# Side-chain substitutions at a minibinder interface with FlgN

A glutamate flanked by lysine and arginine side chains marked the centre of the site on the target, the FlgN protein of Bacillota. An 83-residue minibinder was varied against this site in successive rounds, each starting from the parent, the best design so far. All structures and binding outcomes were computed predictions, and none was measured in an assay.

Target sequence: MKERRICLSLKPIIDILEELLHLHVEFVDLSKTKTNVVKNGDVDTLSSIIARERKLSRKMEKVEKERQQYMATWFEANQPQKQEQTVTTLLSQVESEKDKEQLIELTTELVRTMAQLKQQEQLNRMLIQQSLQFVHFSLDLMNPTIESMNYGTDKEKQVRTKQSLFDSKV

Starting binder: EEEEGDEEAERALFAFFFLAFFSRRRYRRRLERIRHRFLRGDDDEDDDDDDEEEEEEEEEEETDEEIEEAIKAYYKAKRRAKK

Backbone model:
């Protein structure tokens, strides 16, 4: 029964993957800049980077939703009973070796870039946390009563829990 | 005199890093969703609706305003402390 449908082109999914990769590379570069900005204490630049990261992550999510929608459409047209609609499953169905090689290259690079982004963001989170603790110590030296600095948006999470991030080393 | 300006600047800086540290939760969660869906596929029931997305965007905008106010307060206090 697959033989009588119009075979959907792979070009849209290739284009979506290229855009997703480009956005992730852009985010990695921004995240590396953030590392240096946090180290230098440049609060203006850091604020600007954080705002840009939020806009970029929203765009990345929209493109990822487009990828999911196109994958669902492709599998409905070509493999309607397939339950796993992954890029790996798509690759097993691609007949053109040229397209297959291109998809493998894009997917491999995207996964590597995602891992790189995760590592860079973990470093940045630690550096910001260290900066927060340093300022907290400075305030404690000036005035031991700083509970009024706690904003209500995170009332469930106690300051004490956040301050134990070091896990007293044994 | 100058000590008051320094303390005000440090409080504003604390507010800035506090907001920056906790505001990252939402887009970090977004990035993890993207990564998880791409690597694991789309069998995840926990990935949720447009309603959550709209709430996250509103909370991010409110946090951006608070961050900007903290930075303004920091530089205002820093200017006073220089005297």
């Amino acid at each position: 029964m697959k033989e009588r449908r119009i075979c959907l082109s792979l070009k849209p999914i290739i284009d979506i993957l290229e855009e997703l990769l480009h956005l992730h590379v852009e985010f990695v570069d921004l995240s590396k800049t953030k590392t240096n900005v946090v180290k230098n204490g440049d609060v203006d630049t850091l604020s600007s980077i954080i705002a840009r990261e939020r806009k970029l992550s929203r765009k990345m999510e929209k493109v990822e939703k487009e990828r999911q929608q196109y994958m669902a459409t492709w599998f409905e047209a070509n493999q309607p009973q397939k339950q796993e609609q992954t890029v790996t499953t798509l690759l097993s169905q691609v007949e053109s070796e040229k397209d297959k090689e291109q998809l493998i290259e894009l997917t491999t690079e995207l996964v590597r870039t995602m891992a790189q982004l995760k590592q860079q963001e973990q470093l940045n989170r630690m550096l910001i946390q260290q900066s927060l603790q340093f300022v907290h110590f400075s305030l404690d030296l000036m005035n031991p009563t700083i509970e009024s600095m706690n904003y209500g948006t995170d009332k469930e999470k106690q300051v004490r829990t956040k301050q134990s991030l070091f896990d007293s080393k044994v | 005199e100058e000590e008051e300006g320094d303390e005000e600047a440090e409080r504003a800086l604390f507010a800035f890093f506090f907001l920056a540290f906790f505001s990252r939760r939402r887009y970090r969660r977004r990035l993890e969703r993207i990564r998880h869906r791409f690597l694991r596929g789309d069998d995840d029931e926990d990935d949720d609706d447009d309603d959550e997305e709209e709430e996250e965007e509103e909370e991010e905008e409110e946090t951006d305003e608070e961050i900007e106010e903290a930075i303004k307060a920091y530089y205002k206090a820093k200017r006073r402390a220089k005297k």

The binder's first helix ran from a nonpolar patch around target L132, V135 and L139, past the central E121 and its neighbours K34 and R125, to a pocket lined by target L17, V87, L110 and M114. Its second helix presented acidic residues to target R54, R58 and K65.

## The long face of the first helix

In round 1, L13F/F14L/R24K/Y74W seemed to diminish predicted affinity severely. In the parent, binder L13 and F14 covered the nonpolar patch, R24 paired with target E121, and Y74 grazed target V43. The variant could not be placed reliably, so the loss could not be traced to any one substitution.

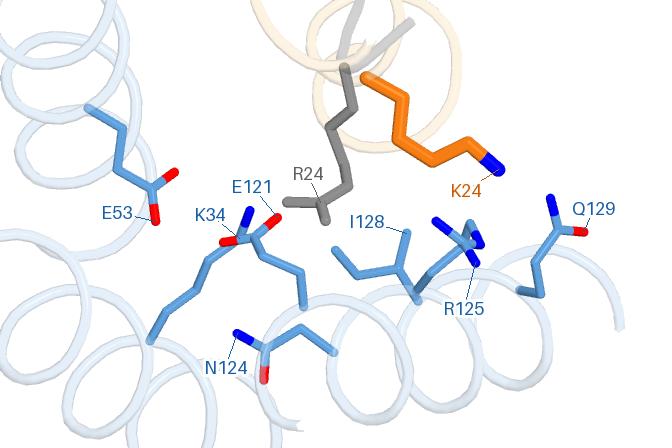
R24K near target K34, E121 and R125, with the old side chain gray, the new one orange and target residues blue. Each close-up shows one of several predicted models, with close polar atoms joined by dashes; the discussion ignores those that don't recur across predictions.

In round 2, R11Y/R30K/L31K/F38M left a far weaker predicted binder, with no dependable pose. Binder L31 had rested against target F27, M60 and L117, and F38 had filled the pocket, while R11 met target L139 and R30 paired with target E61. Burying a lysine or removing the aromatic ring could each have been costly, but neither was tested alone.

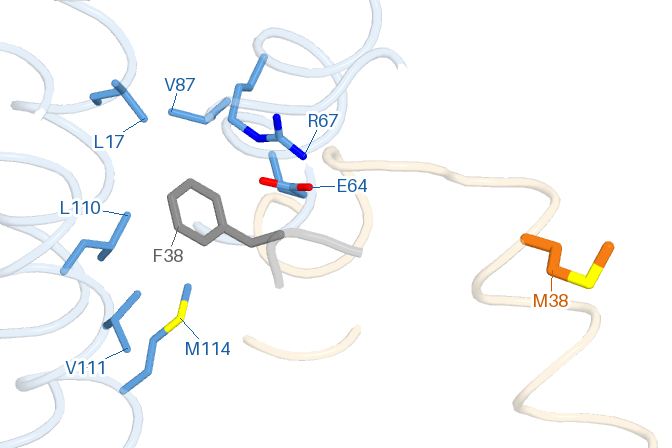
F38M, laid onto the parent's pose, among target L17, V87, L110 and M114.

What R24Q did to predicted binding in round 3 was improve it. The arginine had formed a salt bridge with target E121, but lay close to the positive K34 and R125. Glutamine settled against target N124 and R125, suggesting that relief from repulsion outweighed the lost bridge. R24Q was carried forward.

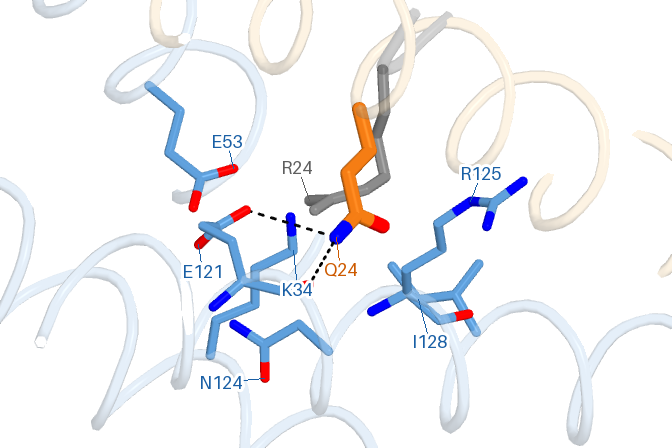
R24Q beside target K34, E121, N124 and R125.

With F17H/R33K/F38T/Y75F, in round 4, the binder was predicted to grip the target far worse. Binder F17 had lain against target S131, L132 and V135, R33 had paired with target E61, and Y75 had hydrogen-bonded to target D44. No trustworthy pose emerged. Threonine was plausibly too small and polar to replace F38 in the pocket, although the other substitutions may have contributed.

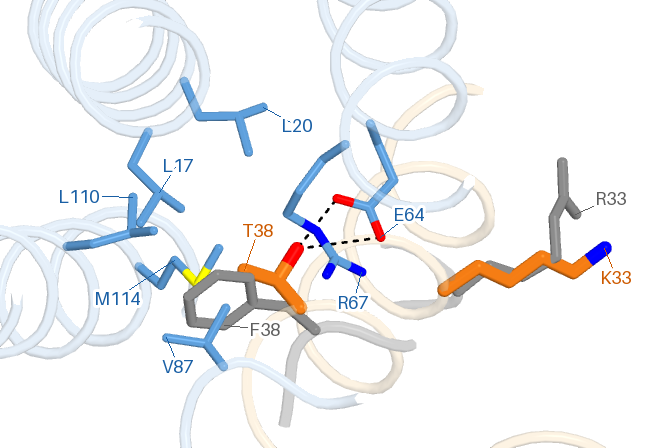
F38T and R33K, shown with target L17, E64, R67, L110 and M114.

Checked in silico in round 5, L13I/A20L/F21Y/Y27A looked like a downgrade. Binder I13 still met target V135, and L20 reached target L46, I50 and I128. However, Y21 lost the phenylalanine's contacts with target R125 and I128, and A27 gave up the tyrosine's packing against target F27 and hydrogen bonds to K34, E53 and E121. These central losses probably outweighed what the leucine added.

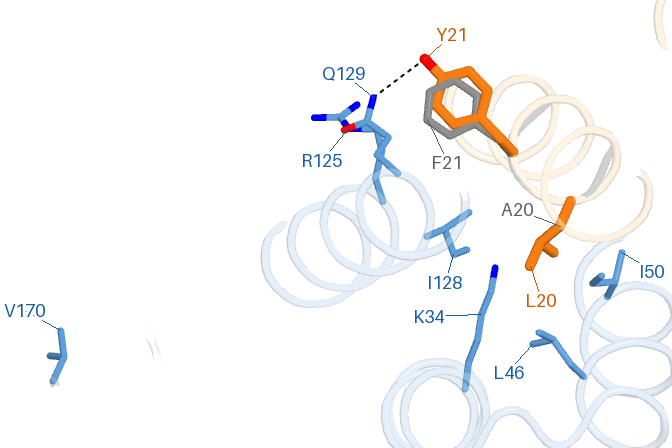
F21Y and A20L near target L46, I50, R125, I128 and Q129.

## The margins of the interface

In round 6, E53Q seemed to leave predicted affinity intact. This second-helix glutamate had formed a salt bridge with target K65, which glutamine only brushed. The bridge apparently contributed little, as is common for charge pairs exposed to water, and the parent was retained.

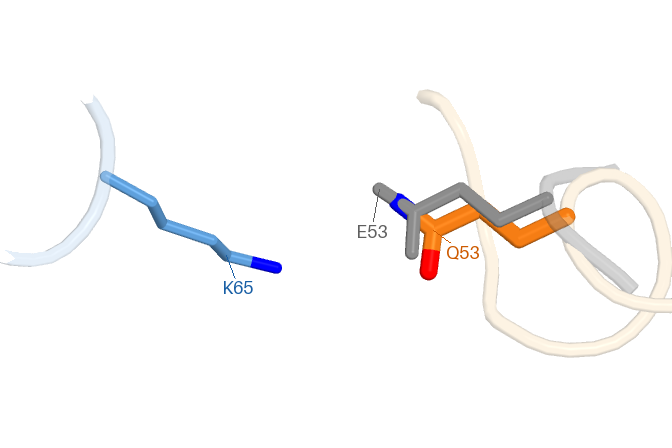
Binder E53Q opposite target K65.

R11Y, in round 7, left an equally good predicted binder and was not kept. Tyrosine leaned on target L139 as arginine had, so either a ring or a long aliphatic stem appeared able to cover that leucine.

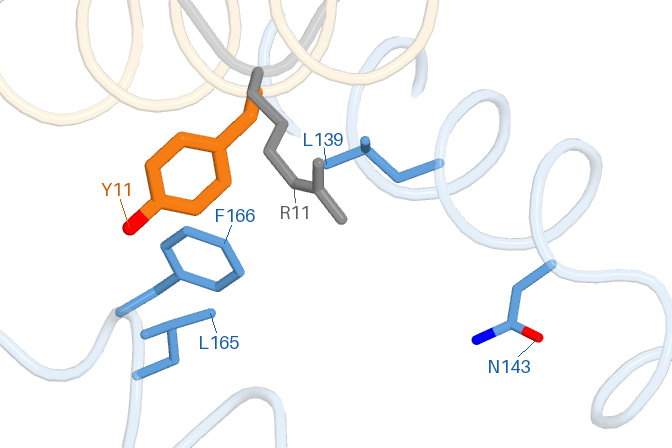
R11Y beside target L139 and N143.

What E7K did to modelled binding in round 8 was essentially nothing. Lysine preserved the glutamate's contact with target M142 but lost its hydrogen bond to N143, which therefore seemed dispensable. The parent stood.

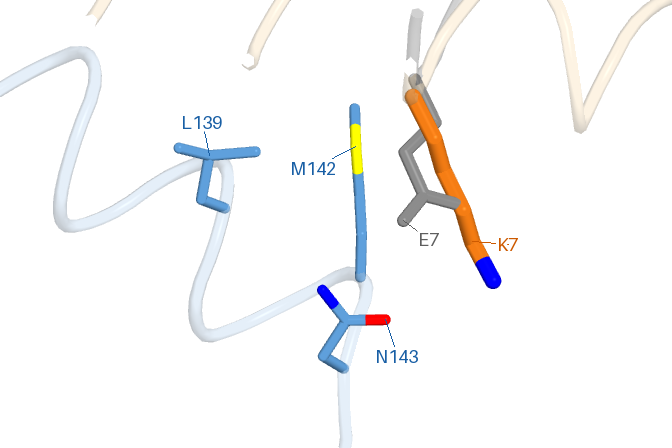
E7K near target L139, M142 and N143.

## The charged centre and the outlying positions

With R28E, in round 9, the binder was predicted to grip the target better. The arginine had faced the like charge of target R125, whereas glutamate formed a salt bridge with it and also lay against target E121. Binder E32 gained a bridge to target K118 as well. Turning repulsion into attraction was the likely cause, and R28E joined R24Q in the parent.

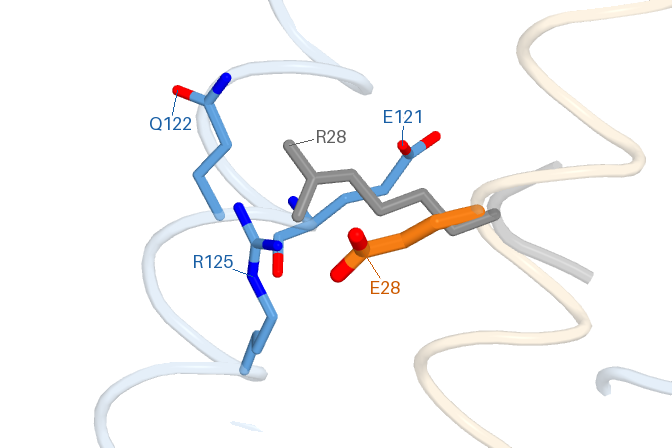
R28E with target E121, Q122 and R125.

Evaluated in silico in round 10, E7R looked neutral and was set aside. In this parent the glutamate only skimmed the target, while arginine rested on target M142. Together with E7K, this suggested that charge mattered little at binder position 7.

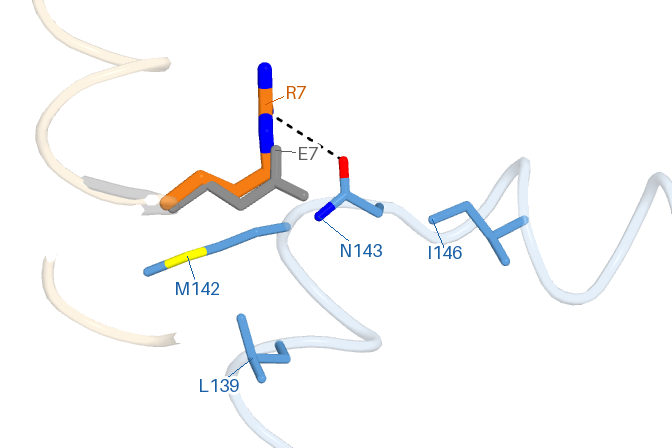
E7R near target L139, M142, N143 and I146.

In round 11, E68Y seemed to diminish predicted affinity. The second-helix glutamate had hydrogen-bonded to target S47, and tyrosine exchanged that bond for packing against target I50. Contacts also shifted at the centre, where binder L31 left target E121 and R35 approached the like charge of target K118. Either the lost bond or these shifts could have been responsible.

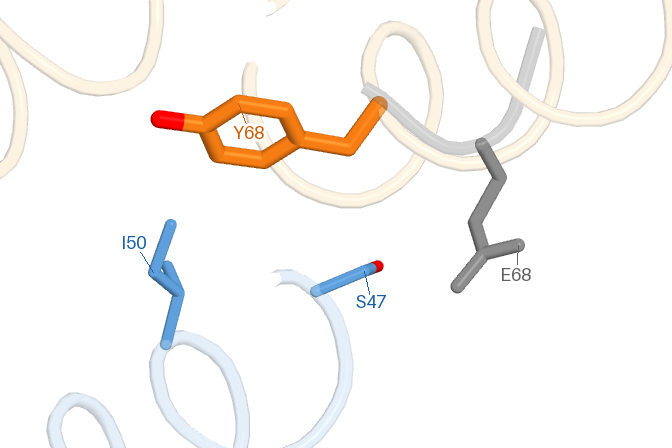
E68Y beside target S47 and I50.

R40K, in round 12, left the binder as good as its parent in the prediction and was not adopted. Both side chains were positive and scarcely reached target T86, so there was little interaction to alter.

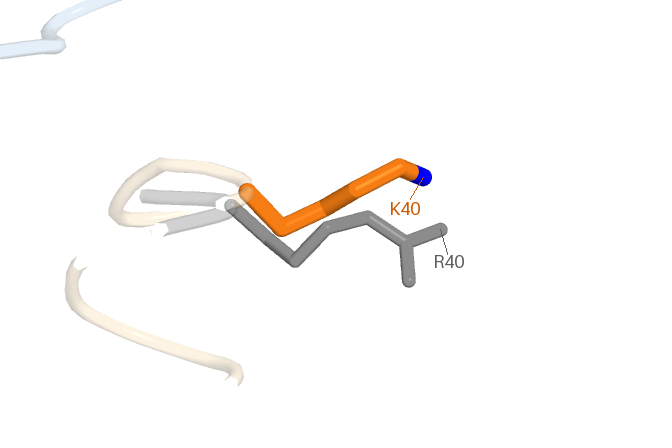
R40K, with no target residue close enough to be drawn.

## The nonpolar patch and the middle of the first helix

The effect of F14M on predicted binding, in round 13, was negligible. Methionine kept the ring's contacts with target V135, H136 and L139 but lost L132. A flexible nonpolar chain apparently covered enough of the patch, and the parent remained unchanged.

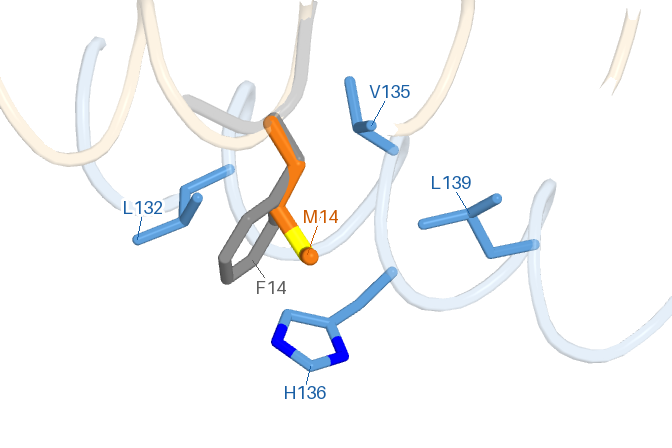
F14M against target L132, V135, H136 and L139.

With F18Q, in round 14, the binder was expected to grip the target about as well as before. Glutamine touched target L132 just as phenylalanine had, implying that this contact did not require an aromatic ring. The parent kept F18.

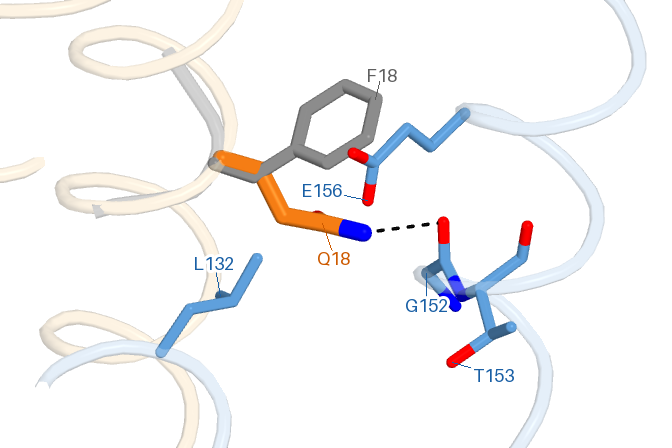
F18Q near target L132, G152, T153 and E156.

Tested computationally in round 15, E10S/F17M/R30G/L39Y looked like a step down. Binder S10 lost the glutamate's hydrogen bond to target S138, M17 shifted from target S131 and V135 towards L46 and I128, and Y39 settled against target V111. G30 surrendered the arginine's hydrogen bond to target S57 and salt bridge with E61. Glycine also tends to destabilize helices, making it a reasonable but unproven suspect.

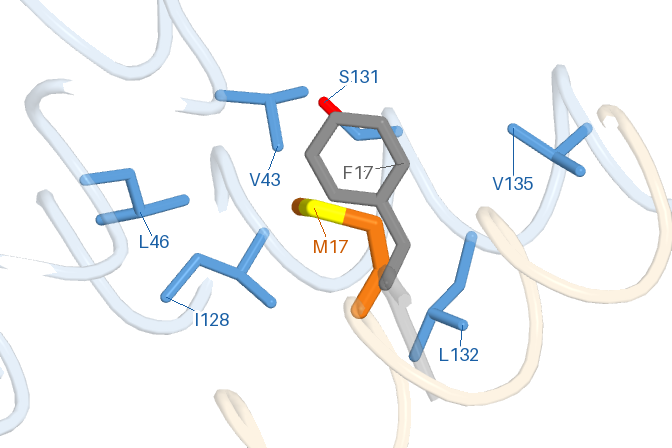
F17M among target L46, I128, S131, L132 and V135.

In round 16, R30K alone left an equally good predicted binder, and the parent was retained. Lysine preserved the salt bridge with target E61 and still touched S57, although it lost the hydrogen bond and lay near the positive target R58. Since R11Y had also been tolerated alone, L31K and F38M became the likelier causes of the loss in round 2, albeit in a different parent.

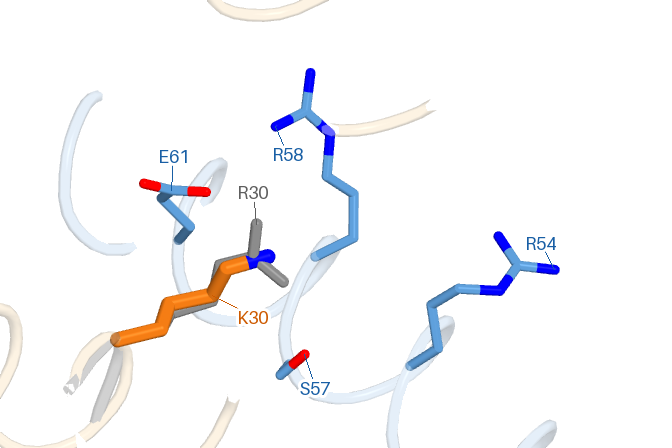
R30K with target R54, S57, R58 and E61.

In round 17, D6M/F17Y/Y27L/R30K seemed to enhance predicted affinity, and the set was carried forward. Binder M6, like the aspartate, hardly reached target M142, and Y17 retained the contacts with target S131, L132 and V135. L27 gave up the tyrosine's hydrogen bonds to the backbone of target I50 and R54 and nestled against target F27 and E53. K30 held both target S57 and E61, while Q24 gained a hydrogen bond to target E121. Better nonpolar packing at binder position 27 was one possible explanation, but the gain could not be assigned to a single substitution.

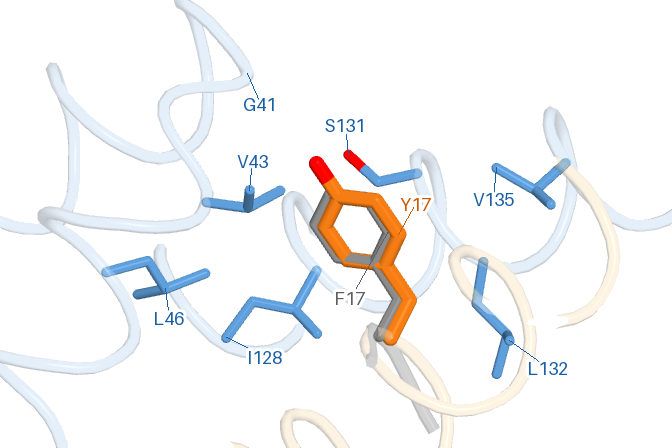
F17Y among target V43, L46, S131, L132 and V135.

## The interface as a whole

The best design carried D6M/F17Y/R24Q/Y27L/R28E/R30K. It was predicted to bind far better than the starting design, through a confidently modelled interface.

Final binder: EEEEGMEEAERALFAFYFLAFFSQRRLERKLERIRHRFLRGDDDEDDDDDDEEEEEEEEEEETDEEIEEAIKAYYKAKRRAKK

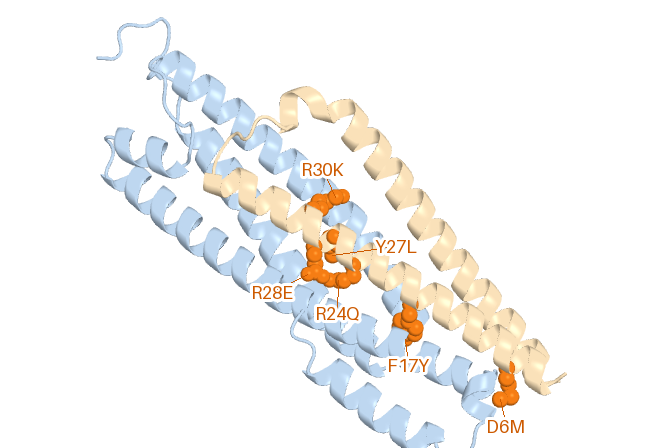
The final complex, with the target pale blue, the binder pale orange and side chains that differ from the start as orange spheres.

The predictions most clearly favoured matching the charge around target R125. Neutral, polar glutamine at binder position 24 and acidic glutamate at position 28 each improved on arginine, and they were the only substitutions to help on their own. Opposite target E61, by contrast, a positive side chain suited binder position 30, where arginine and lysine served equally.

On either side of this centre, the favoured designs kept substantial nonpolar side chains: aromatic rings at binder positions 17 and 21 along the target helix from R125 to V135, leucines at 27 and 31 against target F27, and phenylalanine at 38 in the pocket. These preferences were less certain because they rested on contacts and combined substitutions. Binder position 14 accepted phenylalanine or methionine over the nonpolar patch. On the second helix, acidic residues faced target R54 and R58, and glutamate was preferred to tyrosine at position 68.

Binder positions 7, 11, 18, 40 and 53 tolerated the substitutions tried but offered no gain. The predictions argued against positive charge near target R125 and, more tentatively, against a charge at binder position 31, a smaller residue at 38, or stripping the side chain from position 27 or 30.